User: What surface does the binder cover on this target, an AsnC family transcriptional regulator from Bacillota?

Target: MSCYFEIETKPDNLSQVTDILYKNDTVTQIYRVTGRDKLHVHAVASSSDEMELFLHNVIDTLPGIVSCSCNTILSRIKDIKGLRL

Starting binder: SESEEELIELAKEKARELAKEMREKYGEDVEVDIDIFVFEIDEPEEELHVDSWEDDNGNLMALVKFGKFAAFVVVSLKKLN

Predicted structure:
């Protein structure tokens, strides 16, 4: 199960939140938005129950969160010369 | 669904734009990696919404929303060796 998170933080908490998520094994990718206090985060869990634990234990406890959304990833399209660019 | 397919085509178009921008920045002979992640959003967008930016590693990125779907687009330099 893969989820995509948009996380907005207070300016003072961006580095702290990034570090917390970086150290968590459920988080696979973190993209920082240059010039904004916002992160785009991908996480993968083996089950919906494991993802729910991640939400409750990690996401819900992040300091300085202004907003957070969680969306299930439906598909991944990867261009390794297979996309006609 | 039609809406999902339409969003995906819009995301591919944006990916091509970012790839062109990357080549303008680094040279026409660079190769890029493209990654597009498609997801459903809770609050549908009635109009096309596109936001783009560069991350700290030089990746070009965009978030494309239309209807009940969105795509996160990442364009990065392909490692030459």
């Amino acid at each position: 199960m893969s989820c995509y998170f948009e996380i907005e933080t207070k300016p003072d908490n961006l580095s702290q939140v990034t570090d917390i998520l970086y150290k968590n094994d459920t988080v696979t990718q973190i993209y920082r938005v240059t010039g904004r206090d916002k992160l785009h985060v991908h996480a993968v869990a083996s089950s919906s129950d494991e993802m729910e634990l991640f939400l409750h234990n990690v996401i819900d406890t992040l300091p300085g969160i202004v907003s957070c959304s969680c969306n299930t990833i439906l598909s991944r399209i990867k261009d390794i010369k297979g996309l006609r660019l | 669904s039609e809406s999902e397919e339409e969003l995906i085509e819009l995301a591919k178009e944006k990916a091509r734009e970012l790839a062109k921008e990357m080549r303008e920045k680094y040279g026409e002979d660079v190769e890029v990696d493209i990654d597009i992640f498609v997801f459903e959003i809770d609050e549908p967008e009635e109009e096309l919404h596109v936001d783009s930016w560069e991350d700290d590693n030089g990746n070009l990125m965009a978030l494309v929303k239309f209807g009940k779907f969105a795509a996160f687009v990442v364009v990065s330099l392909k490692k030459l060796n």

Model: It covers a sheet face bearing the target's Y4, Y31, H40 and H42, and its first strand pairs with the target's backbone between L74 and D79. All structures and outcomes here come from computation, with nothing measured at the bench. Each design is compared with the reference, the best so far, initially the starting binder.

User: What does D51→E/F72→L do to the binder?

Model: It is predicted to be harmless, and the reference stays. In the second strand, position 51 loses its salt bridge to the target's R36. In the fourth, leucine keeps phenylalanine's packing against the target's Y4 and Y31 but gives up H40.

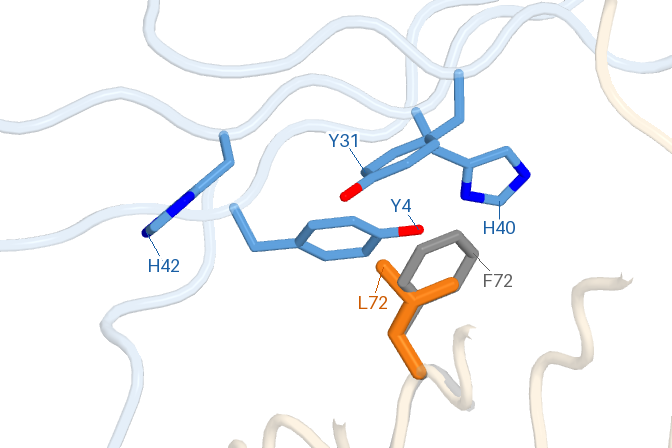
F72→L by Y4, Y31, H40 and H42, with the old side chain gray, the new one orange and target residues blue. These views use one predicted model apiece and draw its polar contacts as dashes; some don't hold up in repeat predictions, and the text doesn't count them.

User: And D55→A/L63→V?

Model: The pair comes out level in the prediction. Alanine rests against the target's Y31, which aspartate only grazes. Position 63, in the third strand, stays at the fringe of the target's Y4, E6 and H40.

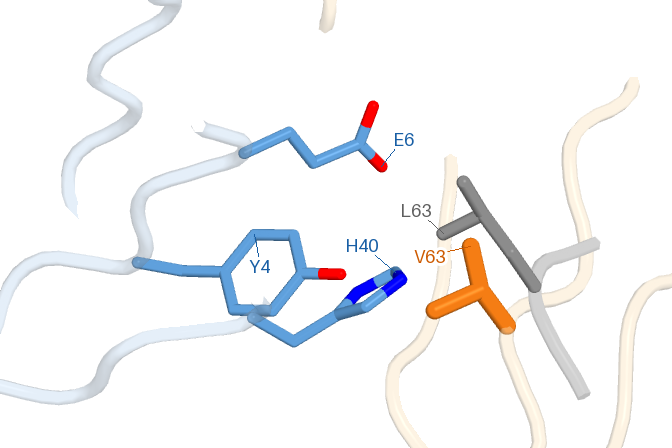
L63→V beside the target's Y4, E6 and H40.

User: What about K12→Q/F37→V?

Model: Predicted binding is about the same. Helix position 12 hardly reaches the target either way. In the first strand, valine meets the target's H42, I73 and R76 as phenylalanine does, suggesting that a ring is optional there.

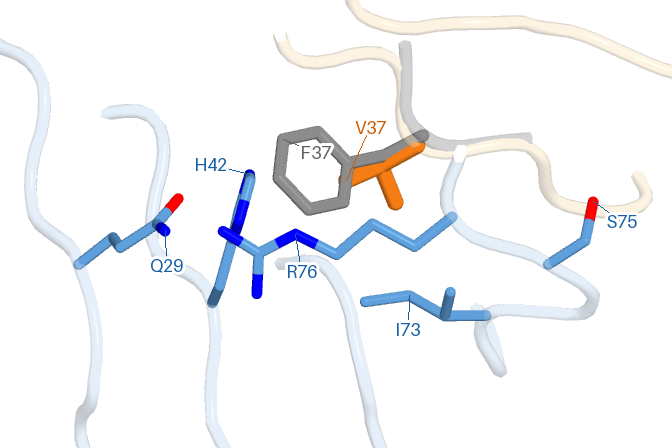
F37→V near the target's H42, I73 and R76.

User: How does I34→K/V38→I fare?

Model: It is expected neither to help nor to hurt. Position 34 loses its backbone hydrogen bond to the target's D79 and its packing on L83. Isoleucine 38 keeps the strand pairing with L74 and S75 and adds contact with I77, perhaps compensating.

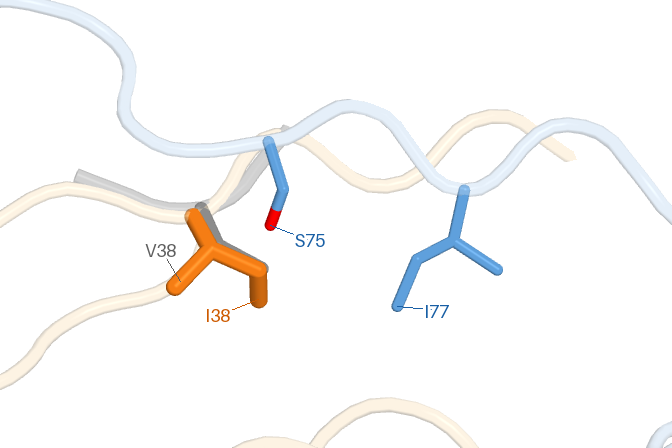
V38→I beside the target's S75 and I77.

User: What happens with W53→F?

Model: This design is more likely to bind, by the model, and becomes the reference. Both rings lie against the target's V33 and H40, but the binder's E54, D55 and D56 now gain hydrogen bonds to the target's T34. The smaller ring may let this stretch settle closer.

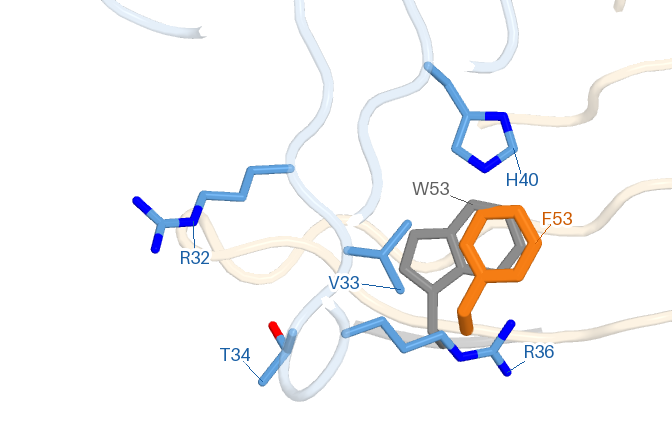
W53→F among the target's V33, T34, R36 and H40.

User: And K12→W/F37→L?

Model: The prediction barely moves, so neither mutation is kept. Tryptophan trades lysine's contact with the target's I80 for I77, D79 and R84, while leucine retains H42, I73 and R76. Elsewhere, the binder's I34 gains a backbone bond to D79, but its I36 and F72 lose some packing.

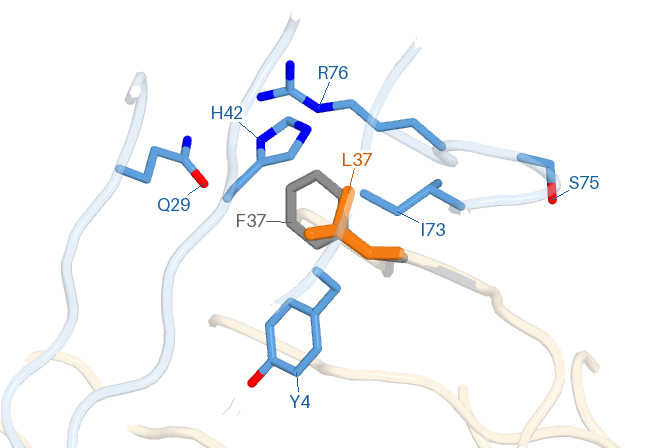
F37→L near the target's Y4, H42, I73 and R76.

User: What does I41→S/F69→L do?

Model: It is predicted to be harmless. Loop position 41 loses a faint contact with the target's N71, and leucine 69 only brushes L74, where phenylalanine packs. The binder's I34 again gains its backbone bond to D79, possibly offsetting those losses.

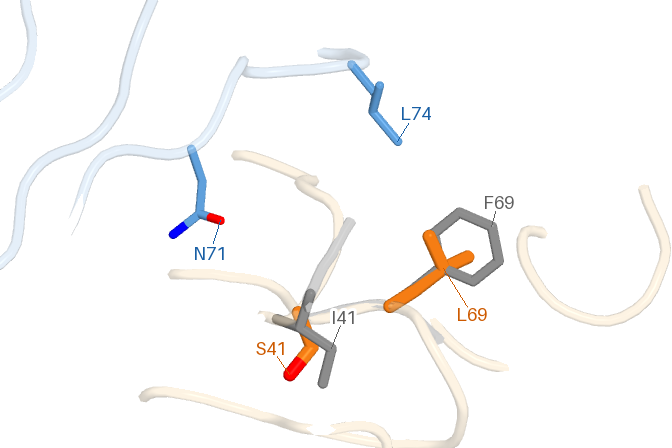
F69→L and I41→S with the target's N71 and L74.

User: What about F72→W?

Model: It comes out even in the prediction. The larger ring keeps the target's Y4, Y31 and H40 but loses H42. The target's R36 exchanges its salt bridge with the binder's D51 for packing against F53, and the binder's D55 loses its bond to T34.

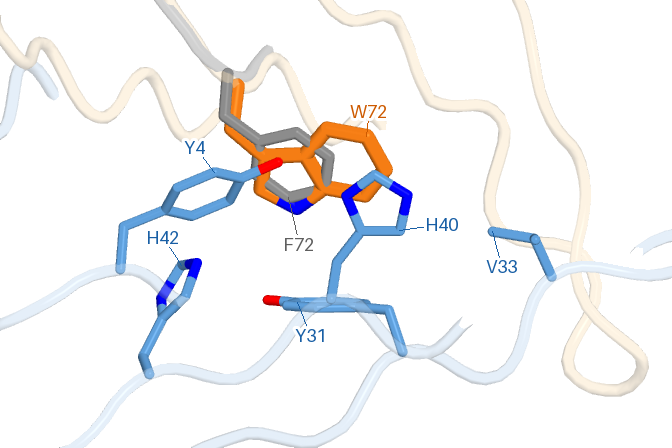
F72→W amid the target's Y4, Y31, H40 and H42.

User: And V74→A in the binder's fourth strand?

Model: No real change in binding is expected. Alanine still reaches the target's Y31, so a methyl group seems sufficient.

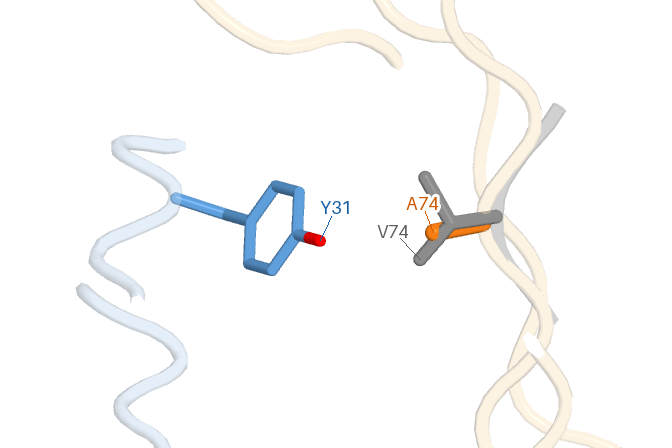
V74→A next to the target's Y31.

User: How about E40→F?

Model: By the model, it is about as likely to bind as the reference. Glutamate skims the target's N71, T72 and L74, whereas phenylalanine packs against L74. That extra nonpolar contact brings no evident advantage.

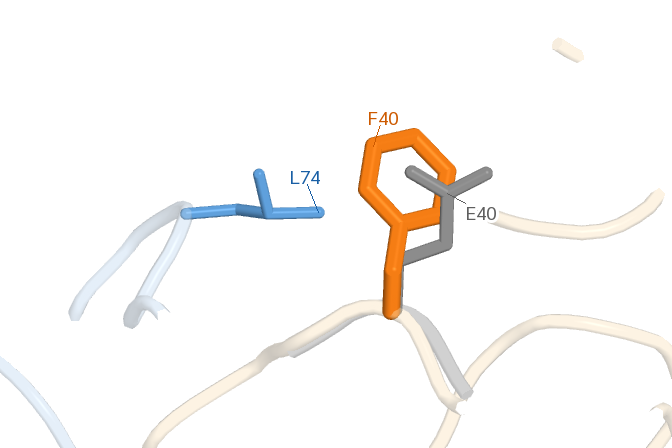
E40→F beside the target's L74.

User: And S52→A?

Model: Its predicted effect is neutral. Both side chains barely approach the target's R36, so the serine hydroxyl probably contributes little.

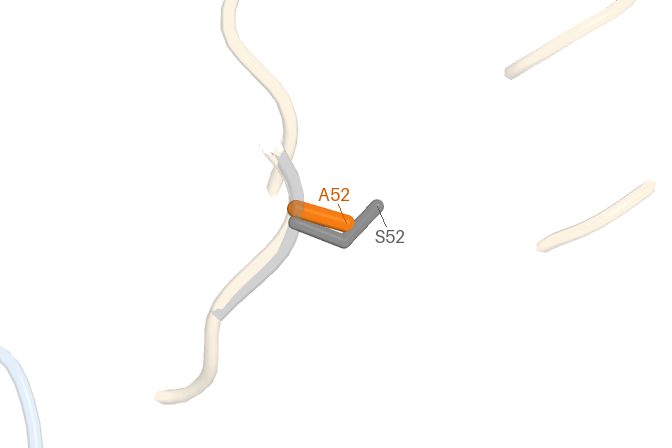
S52→A, with no target residue near enough to draw.

User: What does F37→L do alone?

Model: It is predicted to stabilize the complex, and this design becomes the reference. Leucine touches the same target residues, H42, I73 and R76, while the binder's K12 gains packing against I77. Leucine may fit this spot better, though the contacts don't show how. Its earlier tie alongside K12→W suggests that tryptophan 12 cancels the benefit.

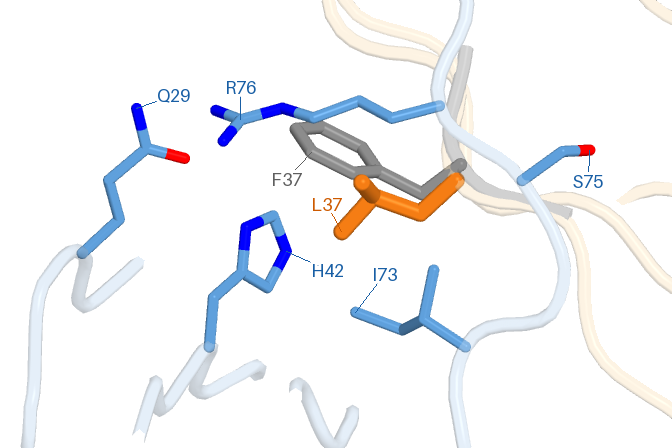
F37→L against the target's H42, I73 and R76.

User: What about F72→Y?

Model: This mutation is predicted to be harmful and is dropped. Tyrosine keeps the target's Y4, Y31 and H40 and hydrogen bonds to H40, but leaves H42. The binder also loses K12's packing on I77 and the bonds from E40 to N71 and D56 to T34. Since leucine and tryptophan are tolerated in earlier designs, accommodating the hydroxyl may be what disturbs the fit.

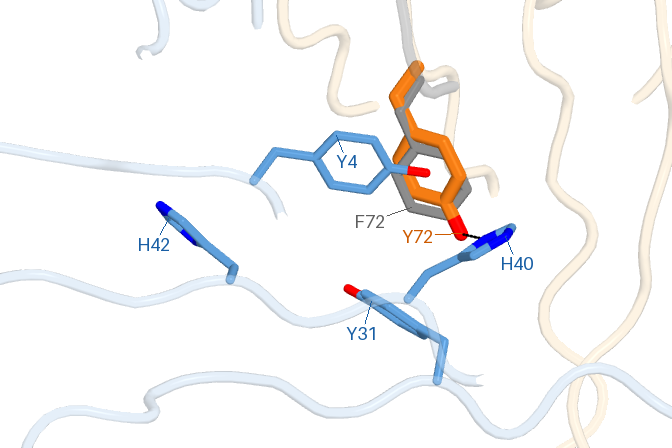
F72→Y amid the target's Y4, Y31, H40 and H42.

User: And E43→Q?

Model: Predicted binding is essentially unchanged. This loop position makes no lasting target contact, with or without its charge.

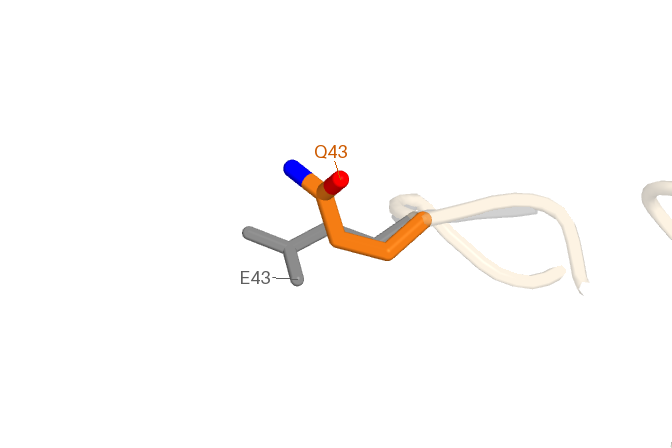
E43→Q, with no target residue within drawing range.

User: How does F53→E fare?

Model: It comes out ahead in the prediction and is the new reference. Phenylalanine only packs against the target's V33 and H40. Glutamate keeps V33, hydrogen bonds to H40 and forms salt bridges with R36 and K38, so an acid appears to suit this basic patch better than a ring. The binder's D51 loses its bridge to R36, but its D55 gains packing on Y31, and its D56 packs and pairs backbones with R32.

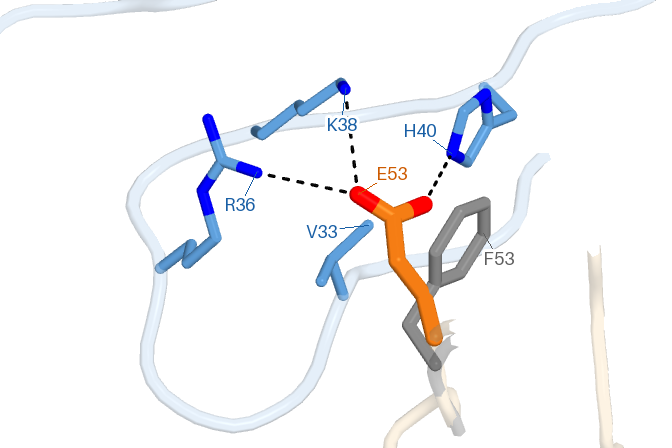
F53→E among the target's V33, R36, K38 and H40.

User: What about I34→Y?

Model: It is predicted to be harmless, with no gain. Isoleucine's backbone bond to the target's D79 gives way to packing on K78, D79, I80 and L83 and a hydrogen bond to I80's backbone. The broader contact may merely replace the lost strand pairing.

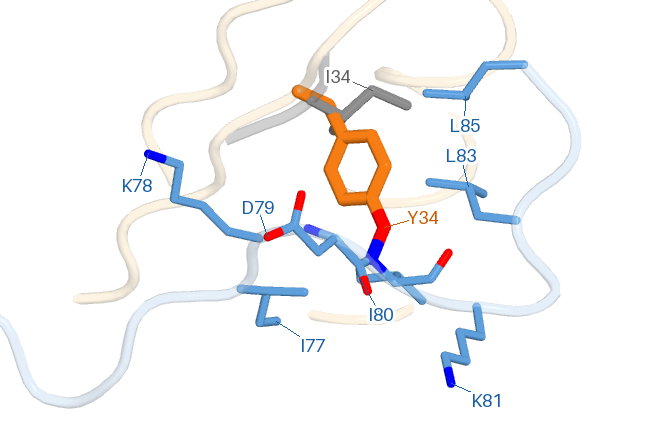
I34→Y near the target's K78, D79, I80 and L83.

User: And M61→L/L63→V?

Model: Together they are expected to help, and both enter the reference. In the third strand, leucine 61 keeps methionine's packing on the target's Y31 but releases H40, while valine 63 only grazes Y4, E6 and H40. These contacts don't explain the gain, and neither mutation appears alone, so the credit can't be divided.

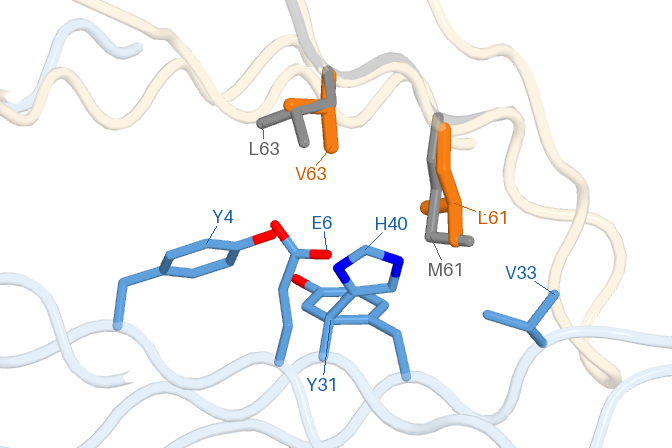
M61→L and L63→V facing the target's Y4, E6, Y31 and H40.

User: What happens with E53→F/L61→F?

Model: This design falls far behind in the prediction and is set aside. Phenylalanine 53 packs on the target's V33 and H40 but cannot make glutamate's salt bridges to R36 and K38 or its hydrogen bond to H40. The binder's D56 also loses its packing on R32. Reversing the earlier gain probably costs something, though the ring at 61, still against Y31, may contribute too.

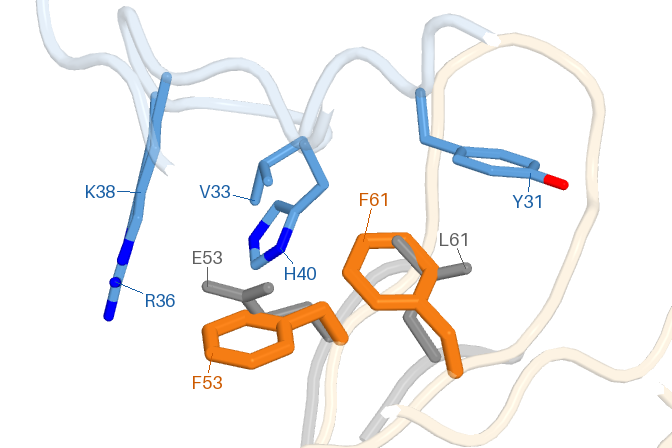
E53→F and L61→F by the target's Y31, R36, K38 and H40.

User: Which design is best overall?

Model: The one carrying F37→L/W53→E/M61→L/L63→V. It is far more likely to bind than the starting binder, by the model, and its interface is predicted with confidence.

Final binder: SESEEELIELAKEKARELAKEMREKYGEDVEVDIDILVFEIDEPEEELHVDSEEDDNGNLLAVVKFGKFAAFVVVSLKKLN

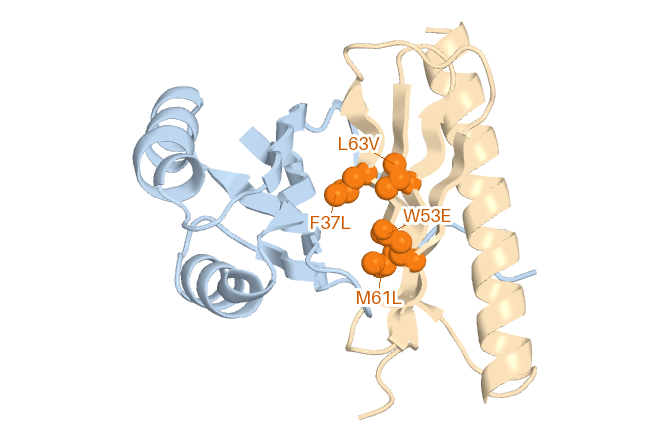
The whole final complex, with the target pale blue, the binder pale orange and side chains that differ from the start as orange spheres.

User: What does this target want from a binder?

Model: The predictions favor backbone pairing on both sides of the covered face: binder positions 34, 36 and 38 along the target's L74 to D79, and positions 54 and 56 against T34 and R32. They favor glutamate at 53, facing the target's R36, K38 and H40, and leucine at 37, against H42, I73 and R76. Between these, they favor nonpolar side chains, with phenylalanine at 72 over the target's Y4, Y31 and H40, and leucine at 61 combined with valine at 63.

They argue against tyrosine at 72 and against aromatic rings at 53, especially phenylalanine at both 53 and 61. Added bulk at 12, 34 or 40 brings no predicted gain, while binder positions 43, 52 and 74 tolerate the small changes tried.